# Fitting a nanobody to an OmpA-like domain

The target is an OmpA-like domain-containing protein from Alphaproteobacteria: MPPEPVIPPAKGAVAATVAFAGQSAELSDSAKTDLDRLAKNLGDRSLRKIEIRAYAGGGDPESRKVSLARALVVRSYLIDRGVKVRIEVGSYGGDSRGGGSERVDILVPNS

The starting binder is a nanobody: QVQLVESGGGSVQPGESLRLSCQASGRTFSDFTVAWYRQAPGKQRELVARILLLDPTLYGDSAWGRFTISRDNTRNTVYLQMTSLNVEDTAVYYCNGEDVEDGDDVPTESYWGRGTQVTVSS

Here is the predicted structure of the unmutated complex.
């Protein structure tokens, strides 16, 4: 059996992290507040792209579906709040390198 | 091939409620991102509500606190429950379905219904 795909190295700094409960992709009120702040800050910068990395604990197909759902809700929220920059999305079933954290990281390029 | 059919529109008075339905045929709707948009005469189409994979929901500013989107996978149907309607809610309401997979920020396939008219007038 080939090994699980390796999560690609980040090409930027984490600008925000959104935590999720359990097997949920629901944004909390505090997550929405953080994303509103991020969307305003992104509007103040001349960025060509950002990256979203979503994680769900476990390596099973249900966890991969949860991570995709988390990536999509964060992406859609930012777009709905007026973010125009290109958003690359990665969704992972489990973070085998750092353990299964229930989160979405939003990364901006270093330069 | 996916077809989306909206229903439940009609004429009501201010303060009343309506429930719109969007039913899919051809494929199951359970994994789609489904949204309601609306367009009033002379205005641009705007997001009303969105329900995503595993059912988180997002709302446009116009829906604030008055509308609820929900999904019934056994009926392959998405609903928009509208309450406290006012004249400014008069519009054609459109159902949009997107079959979004892992990857870039562009959906792979997007489907639109023909719309259902909602008219709020005294």
């Amino acid at each position: 059996m080939p090994p699980e795909p390796v999560i690609p190295p980040a090409k930027g700094a984490v600008a925000a992290t959104v935590a999720f409960a359990g097997q949920s992709a629901e944004l909390s009120d505090s997550a929405k507040t953080d994303l509103d702040r991020l969307a305003k800050n992104l509007g103040d910068r001349s960025l060509r792209k950002i990256e979203i990395r979503a994680y769900a604990g476990g390596g099973d197909p249900e966890s991969r579906k949860v991570s995709l759902a988390r990536a999509l809700v964060v992406r859609s929220y930012l777009i709905d709040r007026g973010v125009k920059v290109r958003i690359e999305v990665g969704s992972y079933g489990g973070d085998s390198r750092g353990g299964g954290s229930e989160r979405v990281d939003i990364l901006v390029p270093n330069s | 091939q996916v077809q989306l059919v909206e229903s439940g529109g009609g004429s009501v008075q201010p303060g009343e409620s309506l429930r719109l339905s969007c039913q899919a045929s051809g494929r199951t709707f359970s994994d789609f991102t489904v949204a309601w948009y609306r367009q009033a005469p002379g205005k641009q189409r705007e997001l009303v509500a969105r329900i995503l994979l595993l059912d988180p929901t997002l709302y446009g500013d116009s829906a604030w606190g008055r509308f609820t989107i929900s999904r019934d996978n056994t009926r392959n149907t998405v609903y928009l429950q509208m309450t406290s309607l006012n004249v400014e809610d008069t519009a054609v309401y459109y159902c949009n379905g997107e079959d979004v997979e892992d990857g870039d920020d562009v959906p792979t396939e997007s489907y639109w219904g023909r719309g259902t008219q909602v008219t709020v007038s005294s």

Residues are numbered sequentially along each chain, without an antibody scheme. Every structure and binding effect described here is a computed prediction, not a measurement.

The site centres on a helical stretch of the target. The binder's CDR2 loop lays leucines and a proline over target residues including Leu68, Ala69, Leu72 and Val73. Around this nonpolar patch, binder Asp31, Arg50 and Asp61 form salt bridges with target Lys65, Asp80 and Arg81, respectively. Each round mutates the template, meaning the best design so far.

## The helical face and its rim

Round 1. Binder Asp31 pairs with target Lys65, and binder Leu58 rests on target Val73, Ser76 and Tyr77. Binder Asp55 and Asp104 graze target Glu26 and Glu88, respectively. What do D31Q, D55E, L58I and D104E do together?

Result: The set is predicted to be very harmful, leaving no reliable binding pose. The lost charge or the altered branching at position 58 could matter, but the mutations cannot be judged separately.

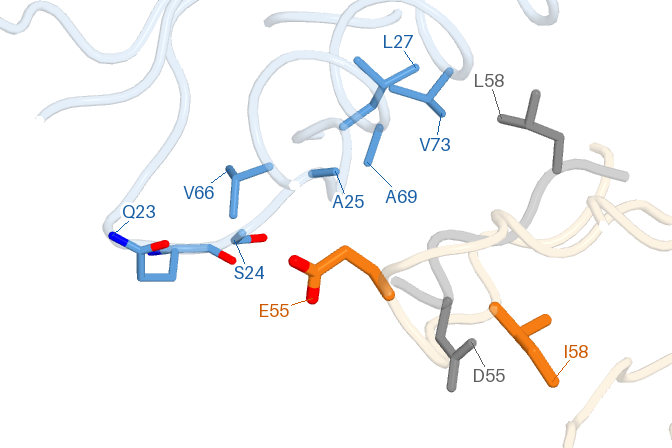
L58I and D55E are overlaid on the template pose, with old side chains gray, new ones orange and target residues, including Ala25, Val66 and Val73, blue. The close-ups each come from a single predicted structure, whose polar contacts are dashed; some don't hold up in repeat predictions, and the text doesn't count them.

Round 2. What if L58R alone puts an arginine where the leucine meets target Val73, Ser76 and Tyr77?

Result: The variant is a far poorer predicted binder and cannot be placed with confidence. Burying a charge against this largely nonpolar surface is probably costly.

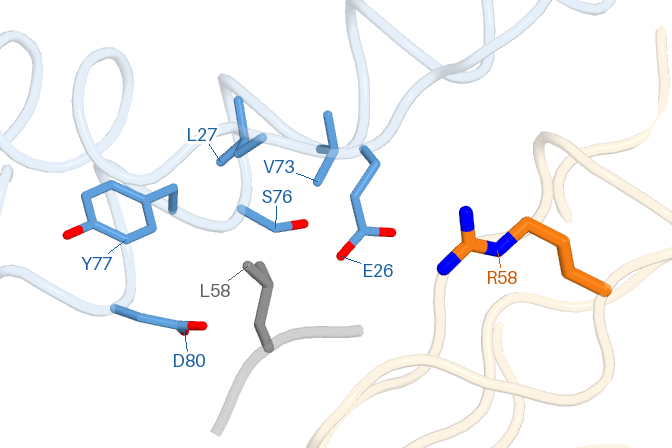
L58R is overlaid near target Val73, Ser76 and Tyr77.

Round 3. In CDR3, binder Glu101 only brushes target Leu68. How does E101D, with the same charge and one carbon fewer, fare?

Result: It is predicted to be strongly harmful, and no dependable pose emerges. So faint a contact does not explain the loss.

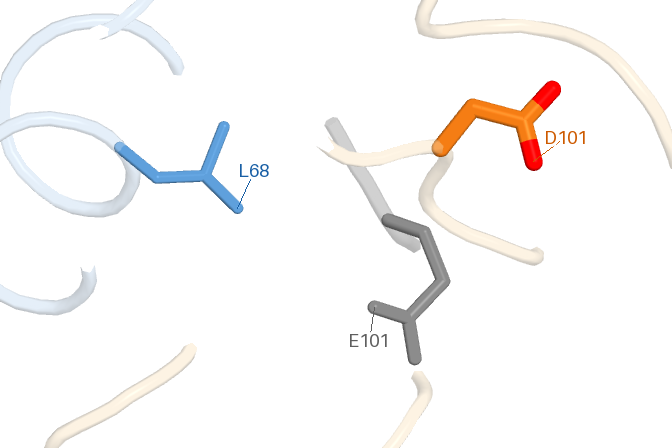
E101D is shown beside target Leu68.

Round 4. In CDR1, binder Asp31 makes a salt bridge with target Lys65. What follows when D31R reverses its charge?

Result: A much poorer predicted binder follows, with an uncertain placement. Two positive side chains would now face each other, so repulsion is a likely cause.

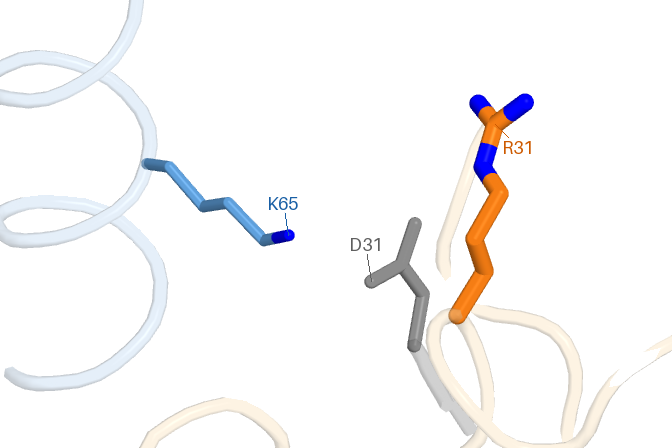
D31R is overlaid beside target Lys65.

Round 5. Does L58T, which brings a small, uncharged side chain, suit the leucine's seat on target Val73, Ser76 and Tyr77?

Result: The mutation is predicted to be very harmful, and the complex is poorly defined. Threonine is shorter and more polar, and probably covers the surface less well.

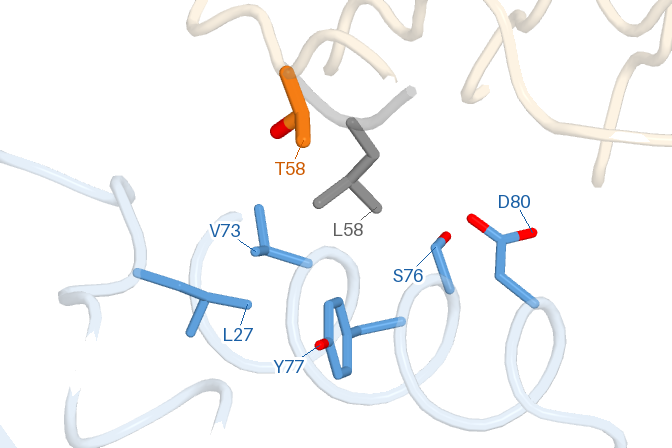
L58T appears with target Val73, Ser76 and Tyr77.

Round 6. Binder Pro56 lies against Ala25 and Glu26 in a target loop and Val73 on the target helix. What does the larger hydrophobic side chain of P56I do here?

Result: It makes a far poorer predicted binder with no trustworthy pose. Isoleucine may be too bulky for this corner, at least in this template.

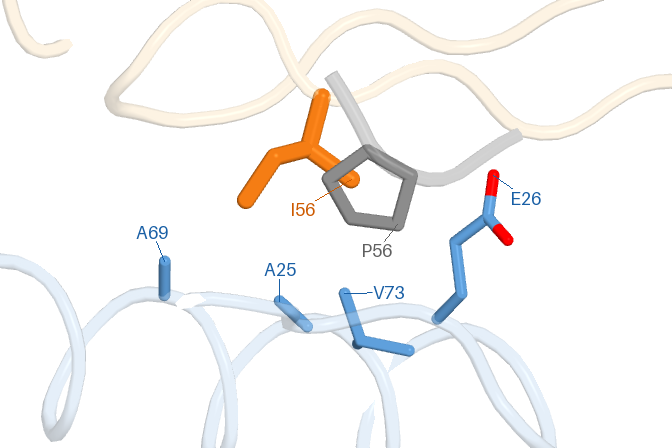
P56I is drawn among target Ala25, Glu26 and Val73.

Round 7. Binder Arg50 pairs with target Asp80. How does the interface respond to R50E?

Result: The swap is predicted to be severely harmful, and the binder has no clear position. Glutamate cannot keep the salt bridge and presumably repels the aspartate.

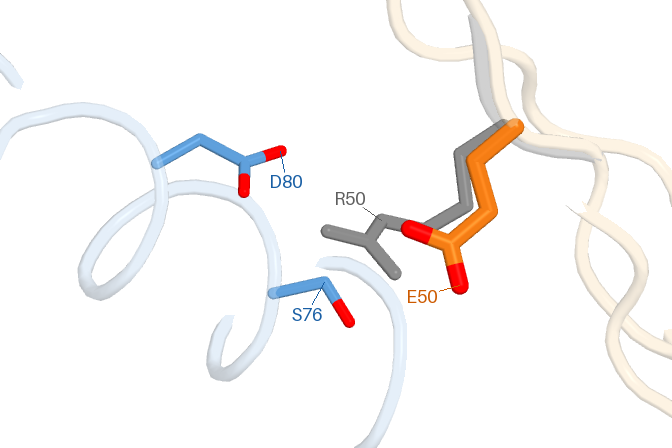
R50E is overlaid near target Ser76 and Asp80.

Round 8. L58Y offers an aromatic ring to target Val73, Ser76 and Tyr77. How does it compare with the leucine that touches them?

Result: Tyrosine gives a much poorer predicted binder, without a reliable pose. Its long, rigid ring may not fit where leucine does.

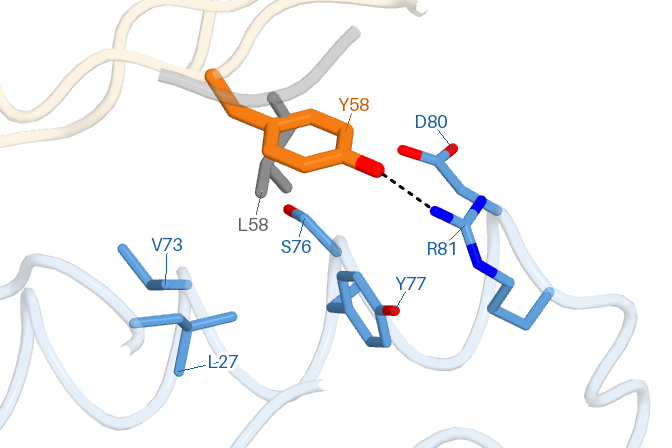
L58Y is shown with target Val73, Tyr77 and Asp80.

## The CDR3 edge and the CDR2 patch

Round 9. Binder Asp105 makes only glancing contact with target Arg86. What happens when D105R turns it positive?

Result: The mutation is predicted to be helpful, and this variant becomes the template. Binder Arg105 keeps no consistent contact with the target, so the contacts leave the gain unexplained.

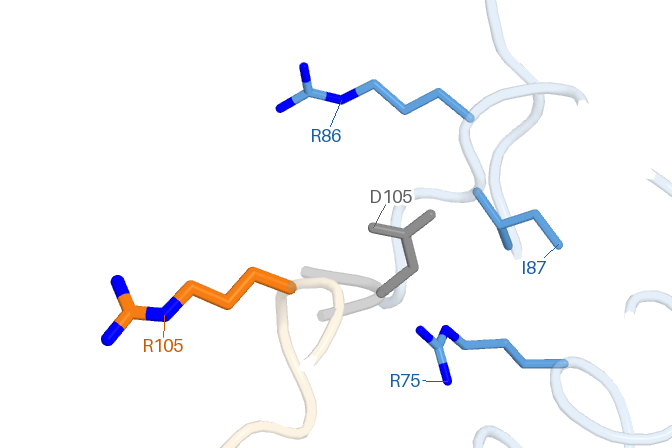
D105R appears with target Arg75, Arg86 and Ile87.

Round 10. Binder Leu52 covers target Leu72 and Val73, and binder Leu53 covers target Lys65, Leu68 and Ala69. Binder Asp55 skims target Glu26, while binder Pro56 meets target Ala25, Glu26 and Val73. What comes of combining L52S, L53M, D55E and P56H?

Result: This is a far poorer predicted binder, with no dependable pose. Lost hydrophobic packing or crowding by histidine is plausible, though no single mutation can be blamed.

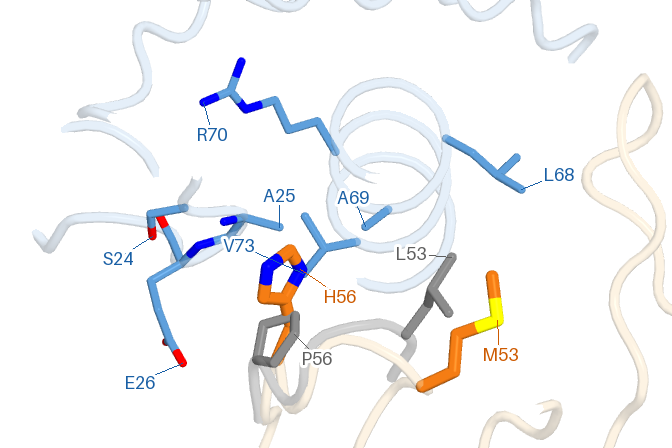
P56H and L53M are overlaid near target Ala25, Glu26, Leu68 and Val73.

Round 11. Binder Leu58 still sits on target Val73, Ser76 and Tyr77. How does L58R behave with Arg105 in the template?

Result: It is again predicted to be very harmful, and the pose is unresolved. The cost of burying a charge seems to persist.

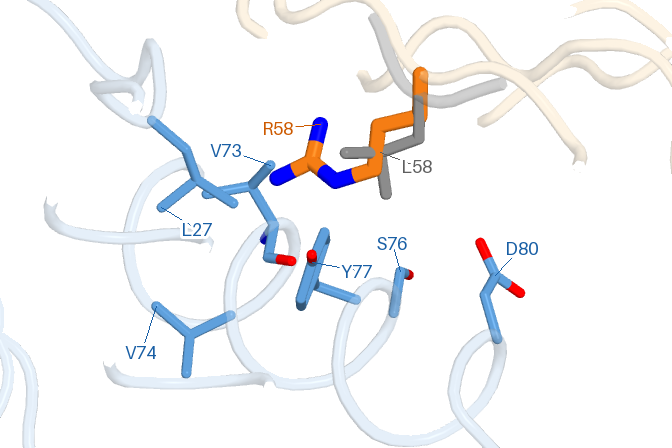
L58R is overlaid among target Val73, Ser76, Tyr77 and Asp80.

Round 12. What about L58V, which keeps a purely hydrocarbon side chain at the leucine's contact with target Val73, Ser76 and Tyr77?

Result: Valine makes a much poorer predicted binder that cannot be reliably placed. Hydrophobicity alone appears insufficient, and leucine's reach and shape probably matter too.

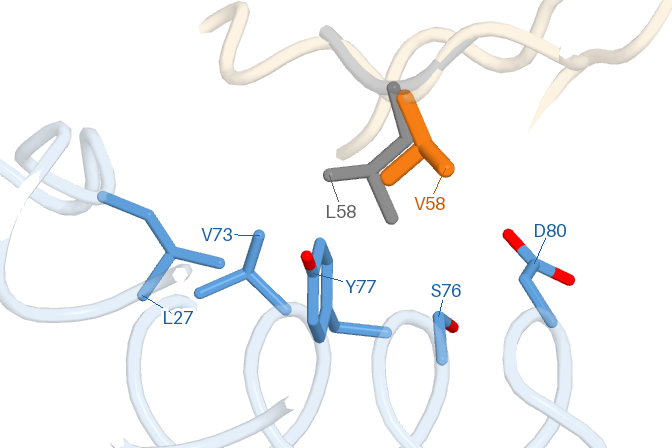
L58V is drawn beside target Val73, Ser76 and Tyr77.

## The strand and the neighbouring helix

Round 13. Binder Asp104 just reaches Val89 on a target strand. What does a tyrosine do there, through D104Y?

Result: The mutation is predicted to be harmful, so the template stays. Binder Tyr104 hydrogen-bonds to target Arg64, and binder Leu53 gains contact with target Leu72. These additions do not explain the decline, and they show that new contacts need not improve a design.

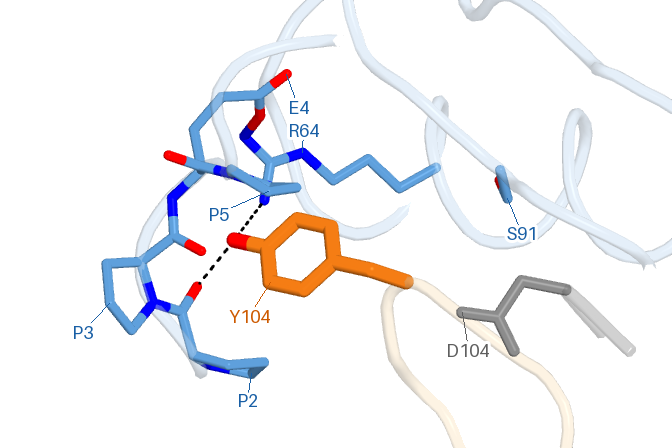
D104Y is shown near target Arg64 and Ser91, with the old binder laid onto the new pose.

Round 14. Binder Thr33 and Thr108 have no lasting target contacts. Binder Pro56 meets target Ala25, Glu26 and Val73, and binder Asp104 grazes target Val89. What do T33I, P56V, D104Y and T108I do together?

Result: The variant is a better predicted binder, and all four mutations enter the template.

The pose shifts. Binder Tyr104 now lies against target Leu68, Val89, Gly90 and Ser91, hydrogen-bonding to Ser91 and to the backbone of Leu68. Binder Ile33 meets target Leu72, binder Ile108 leans on target Arg75, and binder Val56 keeps the proline's partners.

Elsewhere, binder Glu98 gains a salt bridge with target Arg75, and binder Leu53 trades target Lys65 for Leu72. Binder Leu52 leaves target Leu72, and binder Leu58 leaves target Val73.

Since D104Y alone is predicted to be harmful, its companions may favor a pose in which both its ring and its hydroxyl find suitable partners. The credit belongs to the combination.

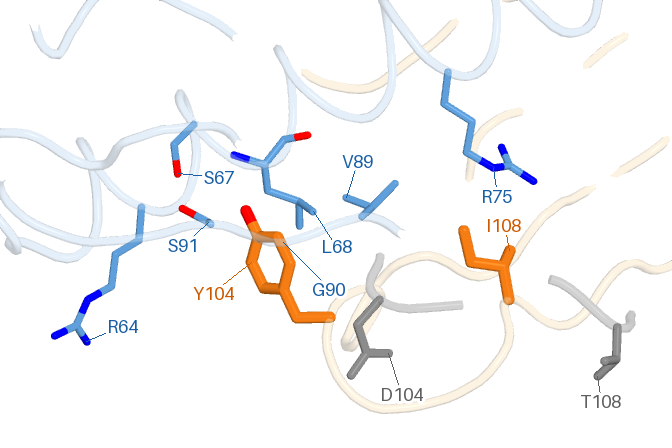
D104Y and T108I appear with target Leu68, Arg75, Val89, Gly90 and Ser91.

Round 15. Binder Arg50 now touches target Ser76 as well as pairing with target Asp80. What if R50F puts a nonpolar ring in its place?

Result: The change is predicted to be strongly harmful, leaving no credible pose. Phenylalanine, like glutamate earlier, cannot pair with the aspartate, which suggests that the positive charge matters.

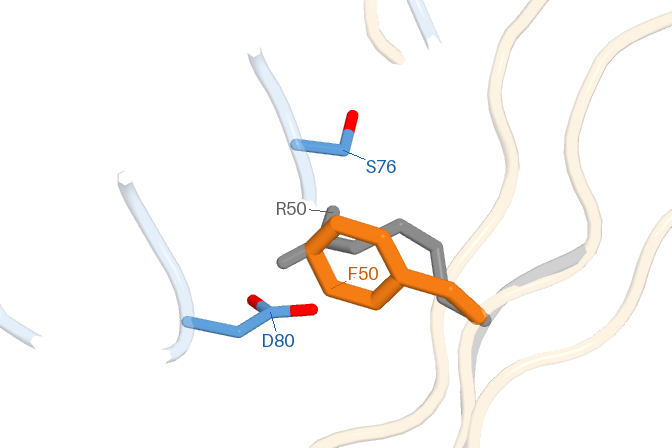
R50F is overlaid beside target Ser76 and Asp80.

Round 16. Binder Leu58 rests on target Ser76 and Tyr77, binder Glu98 pairs with target Arg75, and binder Gly103 brushes target Val89. Binder Tyr104 spans target Leu68 and strand residues Val89 to Ser91. How do L58F, E98G, G103I and Y104P fare together?

Result: They yield a far poorer predicted binder whose placement is uncertain. Losing the salt bridge and the tyrosine's hydrogen bonds probably contributes, though the individual effects cannot be separated.

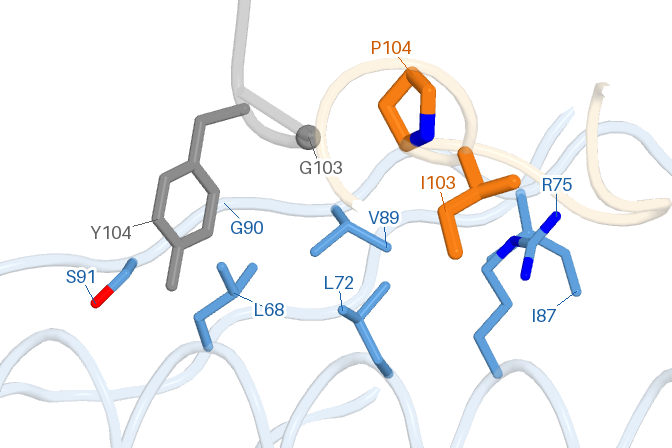
Y104P and G103I are overlaid near target Leu68, Val89, Gly90 and Ser91.

## The whole interface

The best design comes from round 14 and is a far better predicted binder than the starting nanobody. It carries T33I, P56V, D104Y, D105R and T108I.

Its sequence is: QVQLVESGGGSVQPGESLRLSCQASGRTFSDFIVAWYRQAPGKQRELVARILLLDVTLYGDSAWGRFTISRDNTRNTVYLQMTSLNVEDTAVYYCNGEDVEDGYRVPIESYWGRGTQVTVSS

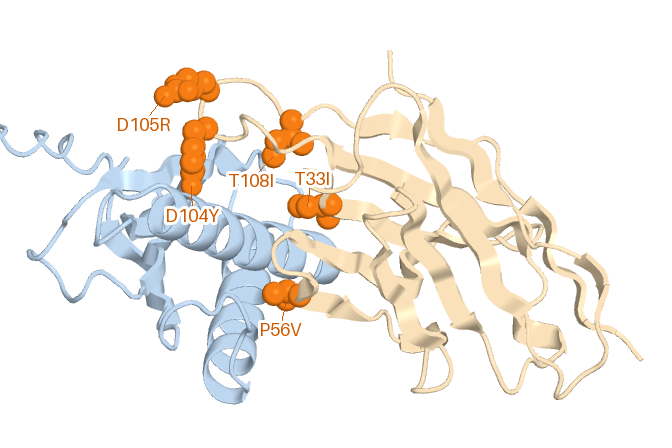
The final complex has the target in pale blue and the binder in pale orange, with side chains that differ from the start as orange spheres.

The predictions favor aliphatic side chains across the target's helical face. Binder Leu52, Leu53 and Leu54 cover its centre, Ile33 and Val100 meet target Leu72, and binder Val56 fits between target Val73 and the loop at Ala25 and Glu26. Against target Ser76 and Tyr77, binder position 58 favors leucine over the smaller, charged and aromatic replacements tried alone.

Around this core they favor complementary charges, with binder Arg50 opposite target Asp80 and binder Glu98 opposite target Arg75. Binder Leu47 and Ile108, respectively, add packing against those same target residues. At the target strand, binder Tyr104 is favored only with its companion mutations, while at binder position 105 arginine is preferred to aspartate for no evident reason.

The predictions argue against placing like charges opposite target Lys65 or Asp80, replacing binder Arg50 with a nonpolar ring, or rewriting the CDR2 patch wholesale. They also warn against assuming that a conservative mutation is harmless, even at a position as lightly engaged as binder Glu101.